The binder covers a patch of strands and loops on a DUF3788 domain-containing protein from Bacteroidota. The strands present aromatic and aliphatic side chains, while the neighbouring loops carry glycines and several charged groups. The binder is a nanobody (VHH) of 112 residues, numbered sequentially along the chain rather than by an antibody scheme. Every structure here is predicted, and every outcome is computed rather than measured.

Target sequence: MEAQMLLRDADIFPSDKILEEALGKNIHNVLLSFLEAVTNKEYGLVIEWRYYNDGKAWLGKAVYKKKTIFWLSVWEGFFKTSFFFTEKHLEAIAELDISETIKDEFAKAKTIGKLISMIFDVNKEDQLDDLLTVVRFKKSLK

Starting nanobody: EVQLVESGGGLVQAGGSLRLSCVASGIDLSFRSMAWYRQPPGNERDWVATIALGEKDYADSVKGRFTVSRDNAKNTLYLQMNSLEPEDTATYYCWDYLKDIWGQGTLVTVSS

The predicted pose of the binder on its target:
Amino acid sequence: MEAQMLLRDADIFPSDKILEEALGKNIHNVLLSFLEAVTNKEYGLVIEWRYYNDGKAWLGKAVYKKKTIFWLSVWEGFFKTSFFFTEKHLEAIAELDISETIKDEFAKAKTIGKLISMIFDVNKEDQLDDLLTVVRFKKSLK
Amino acid sequence: EVQLVESGGGLVQAGGSLRLSCVASGIDLSFRSMAWYRQPPGNERDWVATIALGEKDYADSVKGRFTVSRDNAKNTLYLQMNSLEPEDTATYYCWDYLKDIWGQGTLVTVSS
């Protein structure tokens, strides 16, 4: 059974309470830890929530100095972070200090035109170290 | 079952416009990674445009002339093609990344 995308009511902003109701306490705590890390002064990201009519759901866009770092969506049982790279980033990503599973999945991913997605389905805190490494890498790109 | 059906192709004079439609069934198009490709006669299938979450991207040859969009109420992906040139003559296909499913295509012929 495919997971269900949540936050689909345009009239209900994804406040902290709404995010906890959608994800449950444990996964919401993981999300809070992640968002606290990426929005602190060291990382400097801003999360912009908007309702997108073409998908009829709220998405978070994580921005650093007008550059999109990742997209955030909320699903039944996890939150998803979606990064977009191009083929010029393949070698650098292969050398990141992240799990080989993530690097293998990225190396095998099909392109969507020029874009290659790197996706984290996050429901555990031990996934955050890799995720933050990718955030720093994406921030560093021109 | 998942199906993609393109329509809206036809004969148009250079400088004209067409809007292609790709109607999906069996999937929800919300935020899906999808693309338009085209195959000119006797040539390989070339990428035209991508839509993925809030990202849109285009081949250099069509930037500024083509726009990809979708309408979830109609479960339809669109390609608006303006300022058409004879080199845009091709069969146009929509593609769903996740299911790796293609439509059957719609022919666009641009006459000089």
């Amino acid at each position: 059974m495919e997971a269900q995308m949540l936050l689909r009511d345009a009239d209900i902003f994804p406040s902290d309470k709404i995010l906890e109701e959608a994800l449950g306490k444990n996964i919401h705590n993981v999300l809070l830890s992640f968002l606290e890390a990426v929005t602190n002064k060291e990382y400097g990201l801003v999360i912009e929530w908007r309702y997108y009519n073409d998908g009829k759901a709220w998405l978070g866009k994580a921005v650093y100095k007008k550059k999109t770092i990742f997209w955030l969506s909320v699903w039944e049982g996890f939150f998803k972070t979606s990064f977009f790279f191009t083929e010029k980033h393949l070698e650098a990503i292969a050398e990141l200090d992240i799990s080989e599973t993530i690097k293998d999945e990225f190396a095998k991913a099909k392109t969507i035109g020029k874009l290659i997605s790197m996706i984290f389905d996050v429901n555990k805190e031990d996934q955050l170290d890799d995720l933050l490494t990718v955030v720093r890498f994406k921030k560093s790109l021109k | 079952e998942v199906q993609l059906v393109e329509s809206g192709g036809g004969l148009v004079q250079a400088g004209g416009s067409l809007r292609l439609s790709c109607v999906a069934s069996g999937i929800d198009l919300s935020f899906r990674s999808m693309a338009w490709y085209r195959q000119p006669p006797g040539n390989e299938r070339d990428w035209v445009a991508t839509i993925a979450l809030g990202e849109k991207d285009y081949a250099d040859s069509v930037k500024g002339r083509f726009t990809v969009s979708r309408d979830n109420a109609k479960n339809t992906l669109y390609l608006q093609m303006n300022s058409l040139e004879p080199e845009d003559t091709a069969t146009y296909y929509c593609w769903d990344y996740l299911k790796d499913i293609w439509g059957q295509g719609t022919l666009v012929t641009v006459s000089s």

At the outset, the binder's Phe31, in CDR1, lies against target Met5, Tyr52, Gly55, Ala57 and Leu59. CDR2 covers target Trp71 and Phe84, and CDR3 meets target Lys110 and Ile112. Each round alters the parent sequence, meaning the best design so far.

In round 1, Gly54 to Met in the binder's CDR2 is expected to raise affinity for the target. Glycine only grazes target Trp71, whereas methionine rests against that ring and against target Tyr52 and Asp54. Its flexible, nonpolar chain probably fills vacant space beside the aromatic rings. Met54 enters the parent sequence.

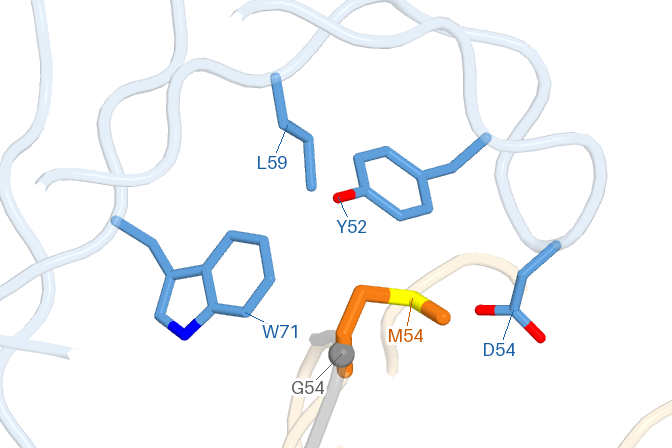
Gly54 to Met near target Tyr52, Asp54 and Trp71, with the old side chain gray, the new one orange and target residues blue. The close-ups each come from a single predicted structure, whose polar contacts are dashed; the text counts only contacts that most of the models share.

In round 2, with Asp57 to Val in CDR2 and Trp95 to His in CDR3, the modelled target is engaged less well than by the parent sequence. Valine keeps the contact with target Leu115 and adds Lys114, but histidine gives up tryptophan's packing against target Lys110 and Ile112. The smaller ring is a plausible cause, though neither substitution is tested alone. Both are dropped.

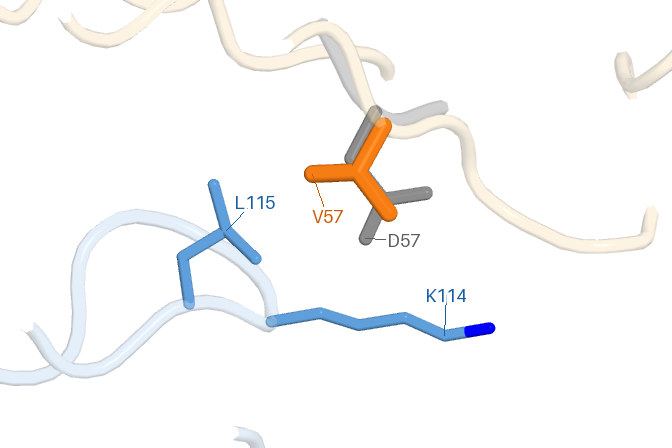
Asp57 to Val beside target Lys114 and Leu115.

Round 3 assesses Phe31 to Leu with Tyr97 to Phe, and the variant is predicted to bind far less strongly than the parent sequence. The original rings lie against the target's Met5 and Tyr52 patch and its Lys110 and Ile112, respectively. The variant cannot be placed reliably on the target, so its contacts are unknown, and it is discarded.

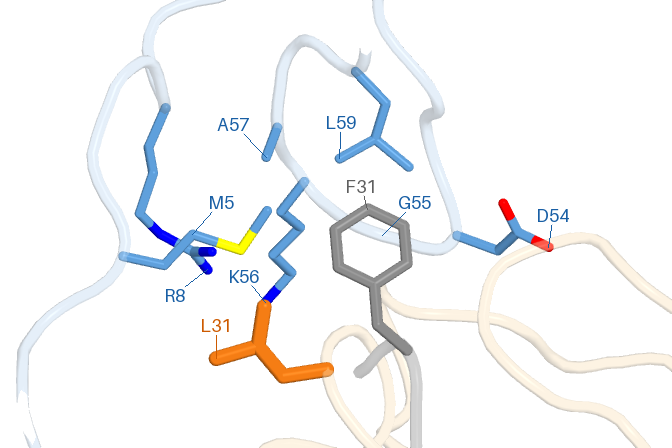
Phe31 to Leu near target Met5, Gly55, Ala57 and Leu59.

In round 4, Met54 to Tyr is expected to lower affinity sharply, and methionine stays. No dependable binding arrangement emerges. The space beside target Tyr52 and Trp71 may admit a pliable chain but not a broad, rigid ring.

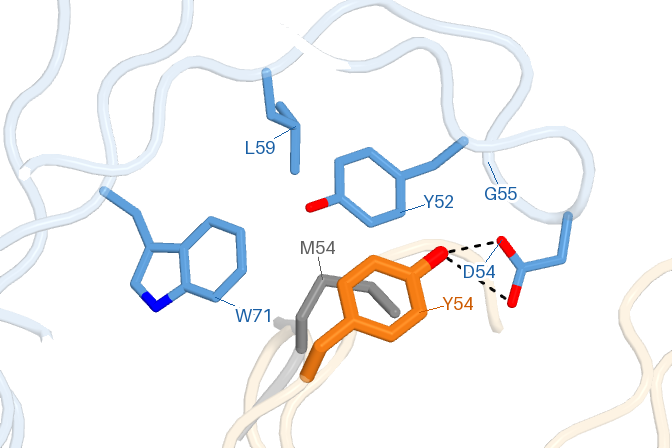
Met54 to Tyr near target Tyr52, Asp54 and Trp71.

With Ser33 to Phe in CDR1 and Leu98 to Lys in CDR3, round 5 gives better predicted engagement than the parent sequence. Serine touches only target Ile112, while phenylalanine also reaches Phe84, Ser117 and Ile119, a largely nonpolar surface suited to a ring. Leucine has no lasting contact, and lysine just reaches the target's oppositely charged Glu2. The ring looks the likelier contributor, but the two are not separated, and both are carried forward.

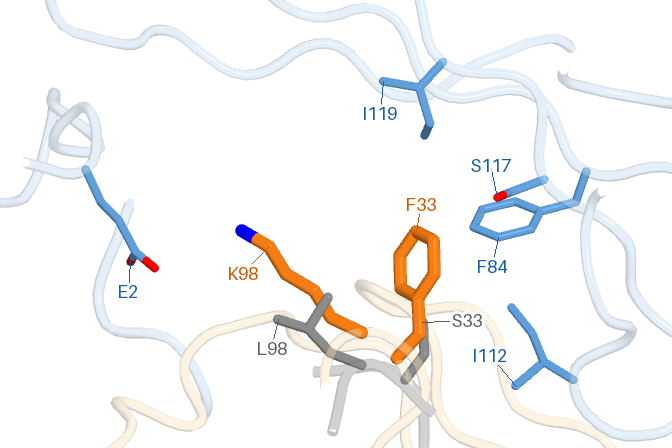
Ser33 to Phe and Leu98 to Lys, with target Glu2, Phe84, Ile112 and Ile119.

Round 6 tests Ala52 to Val in CDR2, and computed binding is weaker than for the parent sequence. Valine adds target Ile112 to alanine's contact with Phe84. However, the binder's Thr50 loses its hydrogen bond to the Ile112 backbone, and its Glu55 leaves Phe84. The branched side chain seems to crowd its neighbours, and alanine is retained.

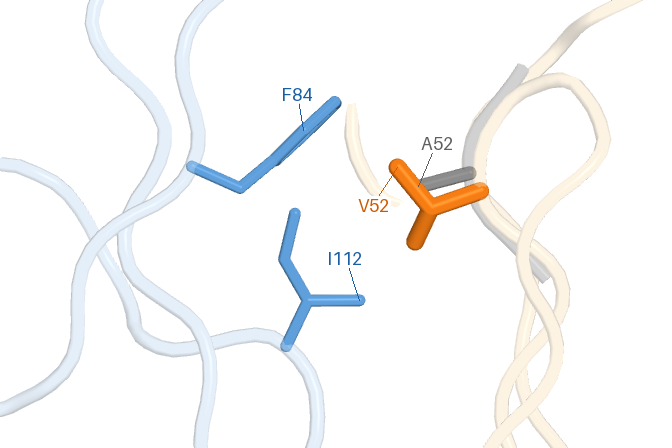
Ala52 to Val beside target Phe84 and Ile112.

In round 7, Thr50 to Val in CDR2 is expected to lower affinity. Valine still touches target Ile112 and gains Leu115, but the backbone hydrogen bond disappears, as does the contact between binder Trp95 and Ile112. A methyl group may sit poorly where a hydroxyl meets the polar backbone. Threonine stays.

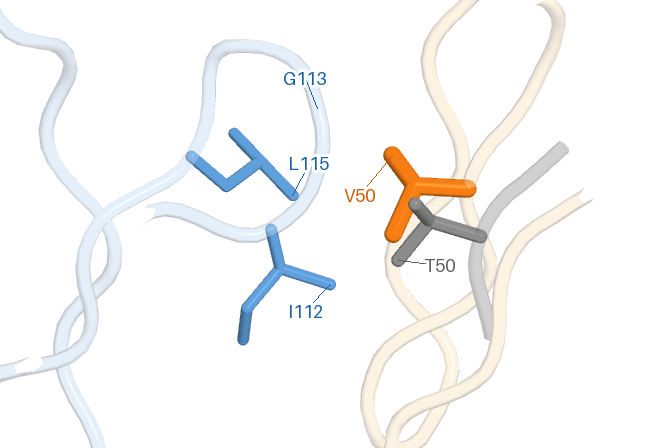
Thr50 to Val beside target Ile112, Gly113 and Leu115.

With Asp57 to Ala in round 8, the modelled target is engaged about as well as by the parent sequence. Aspartate only brushes target Lys114, and alanine settles against Leu115, while binder Asp60 loses its salt bridge to Lys114. Gains and losses may cancel, and the substitution is not adopted.

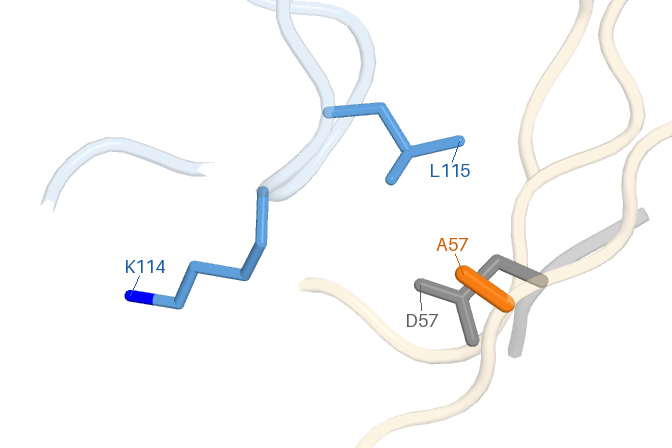
Asp57 to Ala beside target Lys114 and Leu115.

Round 9 pairs Thr50 to Val with Leu53 to Gly, and the variant is predicted to bind far less strongly. Valine again forfeits the hydrogen bond. Glycine abandons leucine's packing on target Trp71 and Phe84 and merely skims Asp54. Since valine alone costs less, the comparison suggests that Leu53 supplies valuable cover for these rings. Neither substitution is kept.

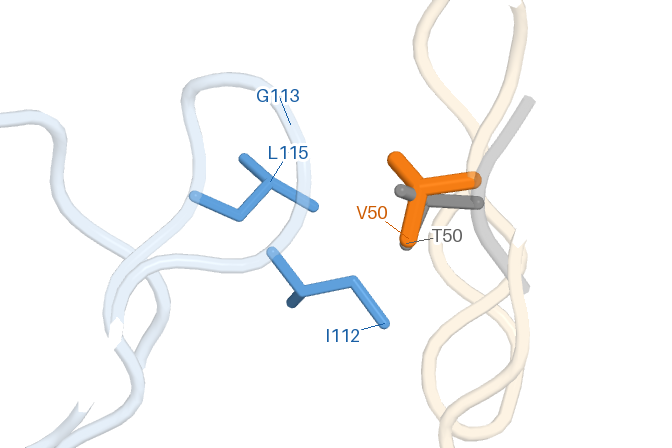
Thr50 to Val near target Ile112, Gly113 and Leu115.

In round 10, Phe33 to Lys is expected to lower affinity greatly and is rejected. Lysine forms a hydrogen bond to the backbone of target Leu115, but the packing against Phe84, Ile112, Ser117 and Ile119 is gone. A polar bond apparently cannot repay the loss of a ring on this nonpolar surface.

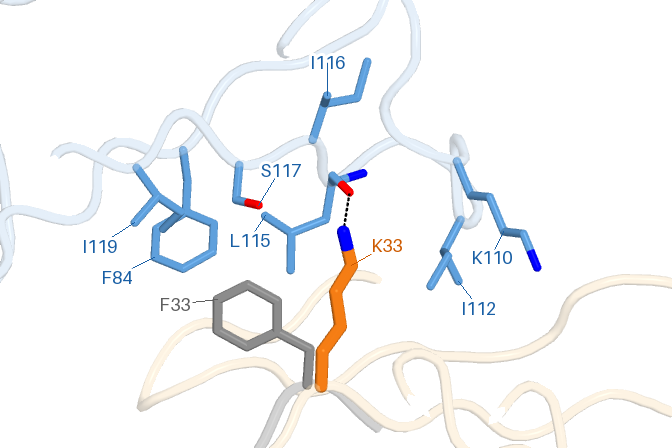
Phe33 to Lys among target Phe84, Ile112, Leu115 and Ile119.

With Ser30 to Thr in CDR1 and Thr50 to Lys, round 11 yields far worse predicted engagement, and the parent sequence stands. The original residues form hydrogen bonds to the backbone at target Gly55 and Ile112, respectively, but the variant has no trustworthy placement. A long, charged chain could be hard to accommodate at position 50, although either substitution might be responsible.

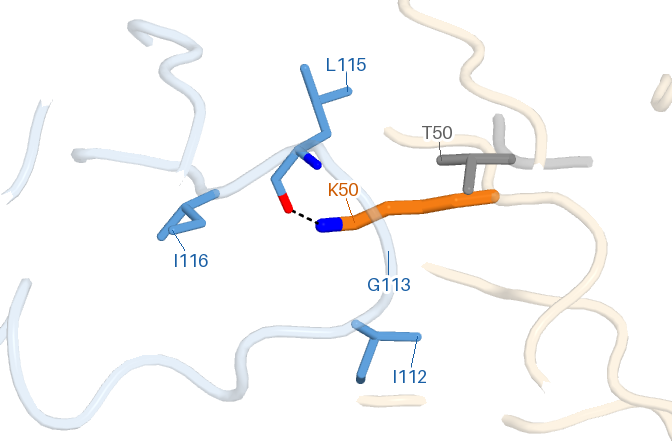
Thr50 to Lys near target Ile112, Gly113 and Leu115.

Round 12 examines Ser30 to Gly, and the variant is predicted to bind more strongly than the parent sequence. Glycine surrenders the hydrogen bond to target Gly55 and only lightly touches that residue and Asp54, while the binder's framework Asn72 gains a contact with target Lys56. These contacts do not readily explain the gain, though glycine may let CDR1 settle more comfortably. Gly30 is carried forward.

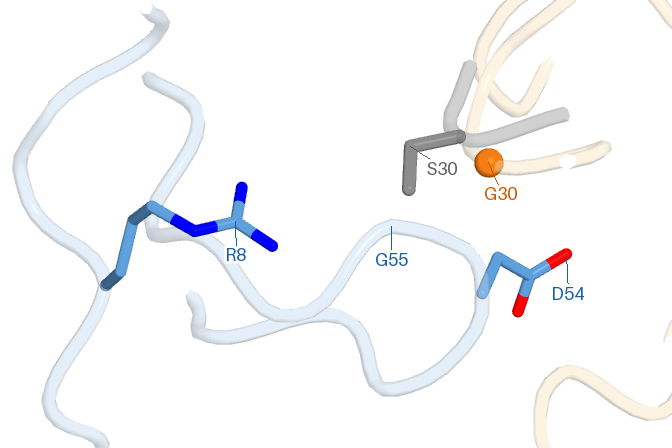
Ser30 to Gly near target Asp54 and Gly55.

In round 13, Thr50 to Ala is expected to leave affinity essentially intact. Alanine touches target Ile112 without the hydrogen bond, while binder Ala52 gains contact with Ile112 and binder Asp57 bonds to the backbone of target Lys114. Threonine's bond thus seems dispensable, and valine's penalty more likely reflects nonpolar bulk beside the backbone. The parent sequence keeps threonine.

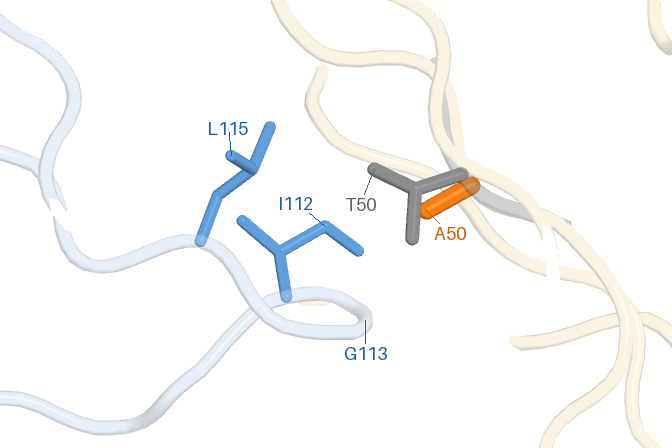
Thr50 to Ala beside target Ile112, Gly113 and Leu115.

With Phe31 to Gln and, in CDR3, Asp100 to Pro, the modelled target is engaged far less well in round 14. Glutamine touches target Met5 and Trp75 but leaves the rest of phenylalanine's patch, and proline cannot keep aspartate's salt bridge to target Lys110. Either loss could matter, and both substitutions are discarded.

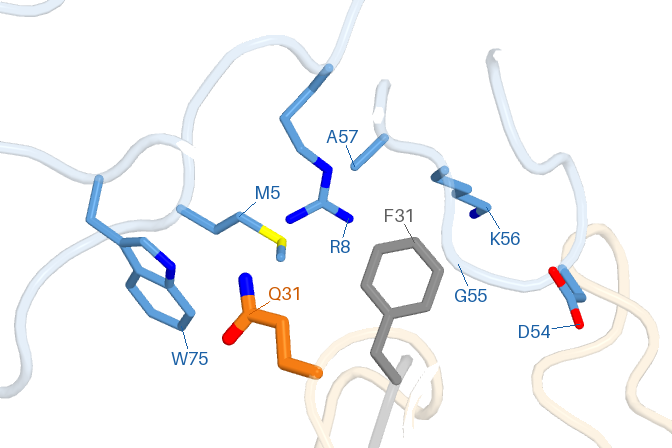
Phe31 to Gln near target Met5, Gly55, Ala57 and Trp75.

Round 15 combines Phe33 to Tyr with Ala52 to Leu, and computed binding is far weaker. Tyrosine loses target Ile119, leucine spreads from Phe84 onto Ile112 and Leu115, and the hydrogen bond from binder Thr50 disappears. Both enlarged side chains press on the same surface, so crowding is plausible, as in round 6. The pair is rejected.

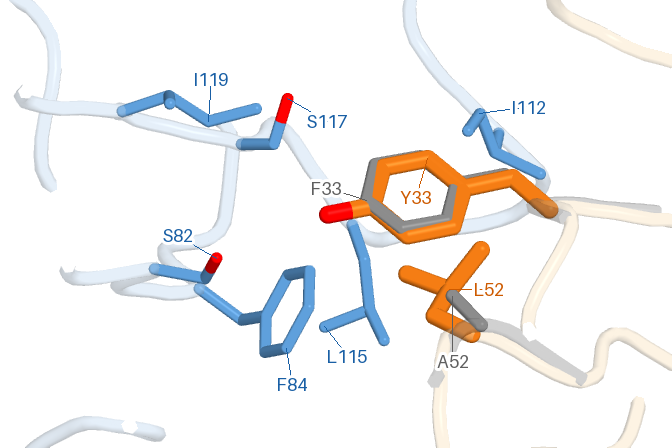
Phe33 to Tyr and Ala52 to Leu around target Phe84, Ile112, Leu115 and Ile119.

In round 16, Phe31 to Met is expected to leave affinity about unchanged. Methionine preserves the contacts with target Met5, Tyr52, Gly55, Ala57 and Leu59, missing only Asp54. Binder Asp28 and Arg32 also gain salt bridges to target Arg8 and Glu2. A long nonpolar chain can apparently stand in for the ring, but without a clear gain, phenylalanine remains.

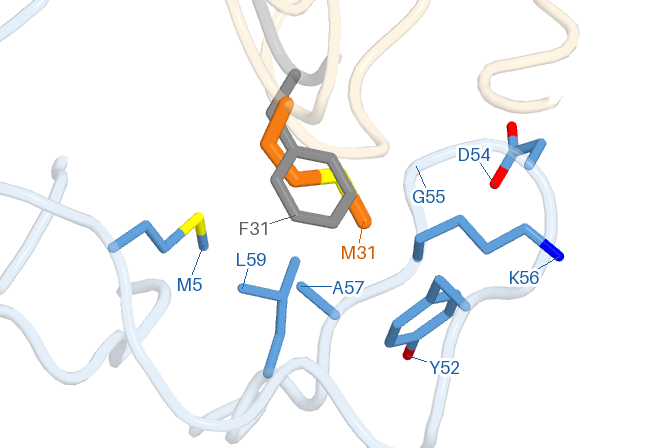
Phe31 to Met against target Met5, Tyr52, Ala57 and Leu59.

With Phe31 to Leu alone, round 17 gives far worse predicted engagement than the parent sequence, which is retained. Leucine keeps target Met5, Gly55 and Leu59 but loses Tyr52, Asp54 and Ala57. Set beside methionine, this suggests that reach and shape matter as well as hydrophobicity. Leucine may also account for much of the loss in round 3.

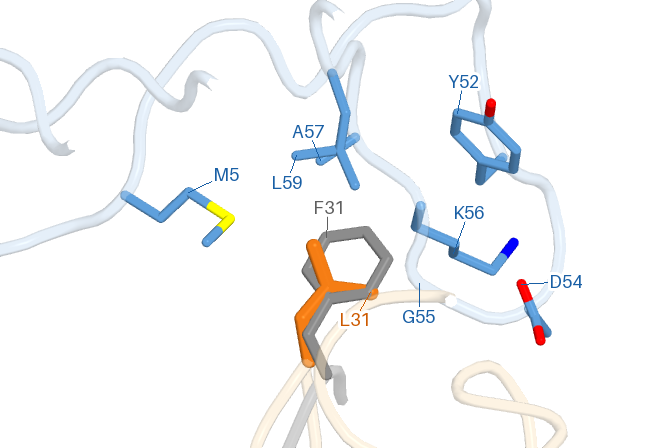
Phe31 to Leu near target Met5, Tyr52, Ala57 and Leu59.

Round 18 joins Asp57 to Ala with Lys99 to Tyr in CDR3, and the variant is predicted to bind more strongly than the parent sequence. Alanine rests on target Leu115, which aspartate only grazes, and neither residue at position 99 holds a steady contact. Elsewhere, binder Tyr37 bonds to the backbone of target Gly113, and binder Trp95 and Tyr97 gain contacts with target Lys110 and Thr111, respectively. Alanine alone is neutral on an earlier parent sequence, so tyrosine may help indirectly, but its effect is not isolated. Both are kept.

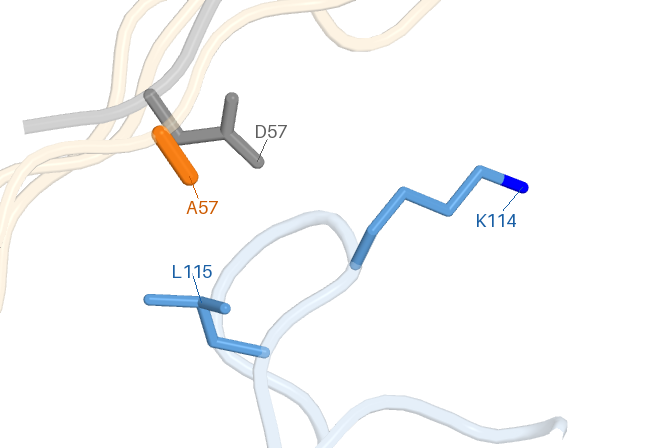
Asp57 to Ala near target Lys114 and Leu115.

The best design overall carries Gly30, Phe33, Met54, Ala57, Lys98 and Tyr99, and is predicted to bind far better than the starting nanobody. Its interface is modelled with confidence and includes a salt bridge from binder Lys98 to target Glu2.

Final nanobody: EVQLVESGGGLVQAGGSLRLSCVASGIDLGFRFMAWYRQPPGNERDWVATIALMEKAYADSVKGRFTVSRDNAKNTLYLQMNSLEPEDTATYYCWDYKYDIWGQGTLVTVSS

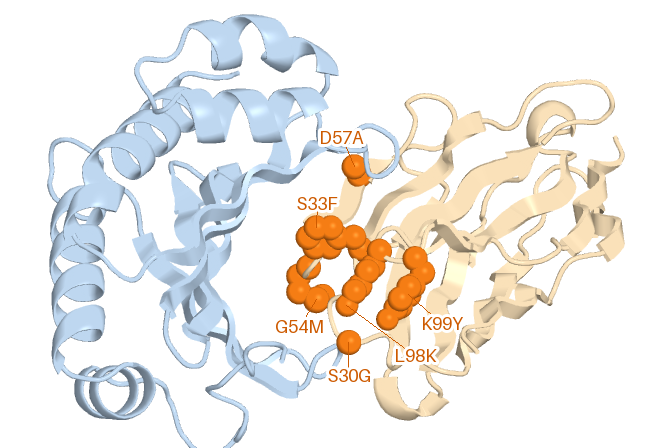
The whole final complex, with the target pale blue, the binder pale orange and side chains that differ from the start shown as orange spheres.

For this target, the predictions favor nonpolar side chains closely matched to the available space. Binder position 31 needs phenylalanine or methionine to span the target's Met5, Tyr52, Ala57 and Leu59. Position 33 suits phenylalanine against target Phe84, Ile112 and Ile119. Binder Leu53 and a flexible Met54 cover target Trp71 and its neighbours, while Trp95 and Tyr97 lie along the target's Lys110 to Ile112 loop. Small residues are favored around these anchors: glycine at 30, threonine or alanine at 50, and alanine at 52. The predictions argue against leucine at 31, lysine at 33, valine at 50, added bulk at 52, glycine at 53 and tyrosine at 54, and they reward well-fitted packing more consistently than any individual hydrogen bond.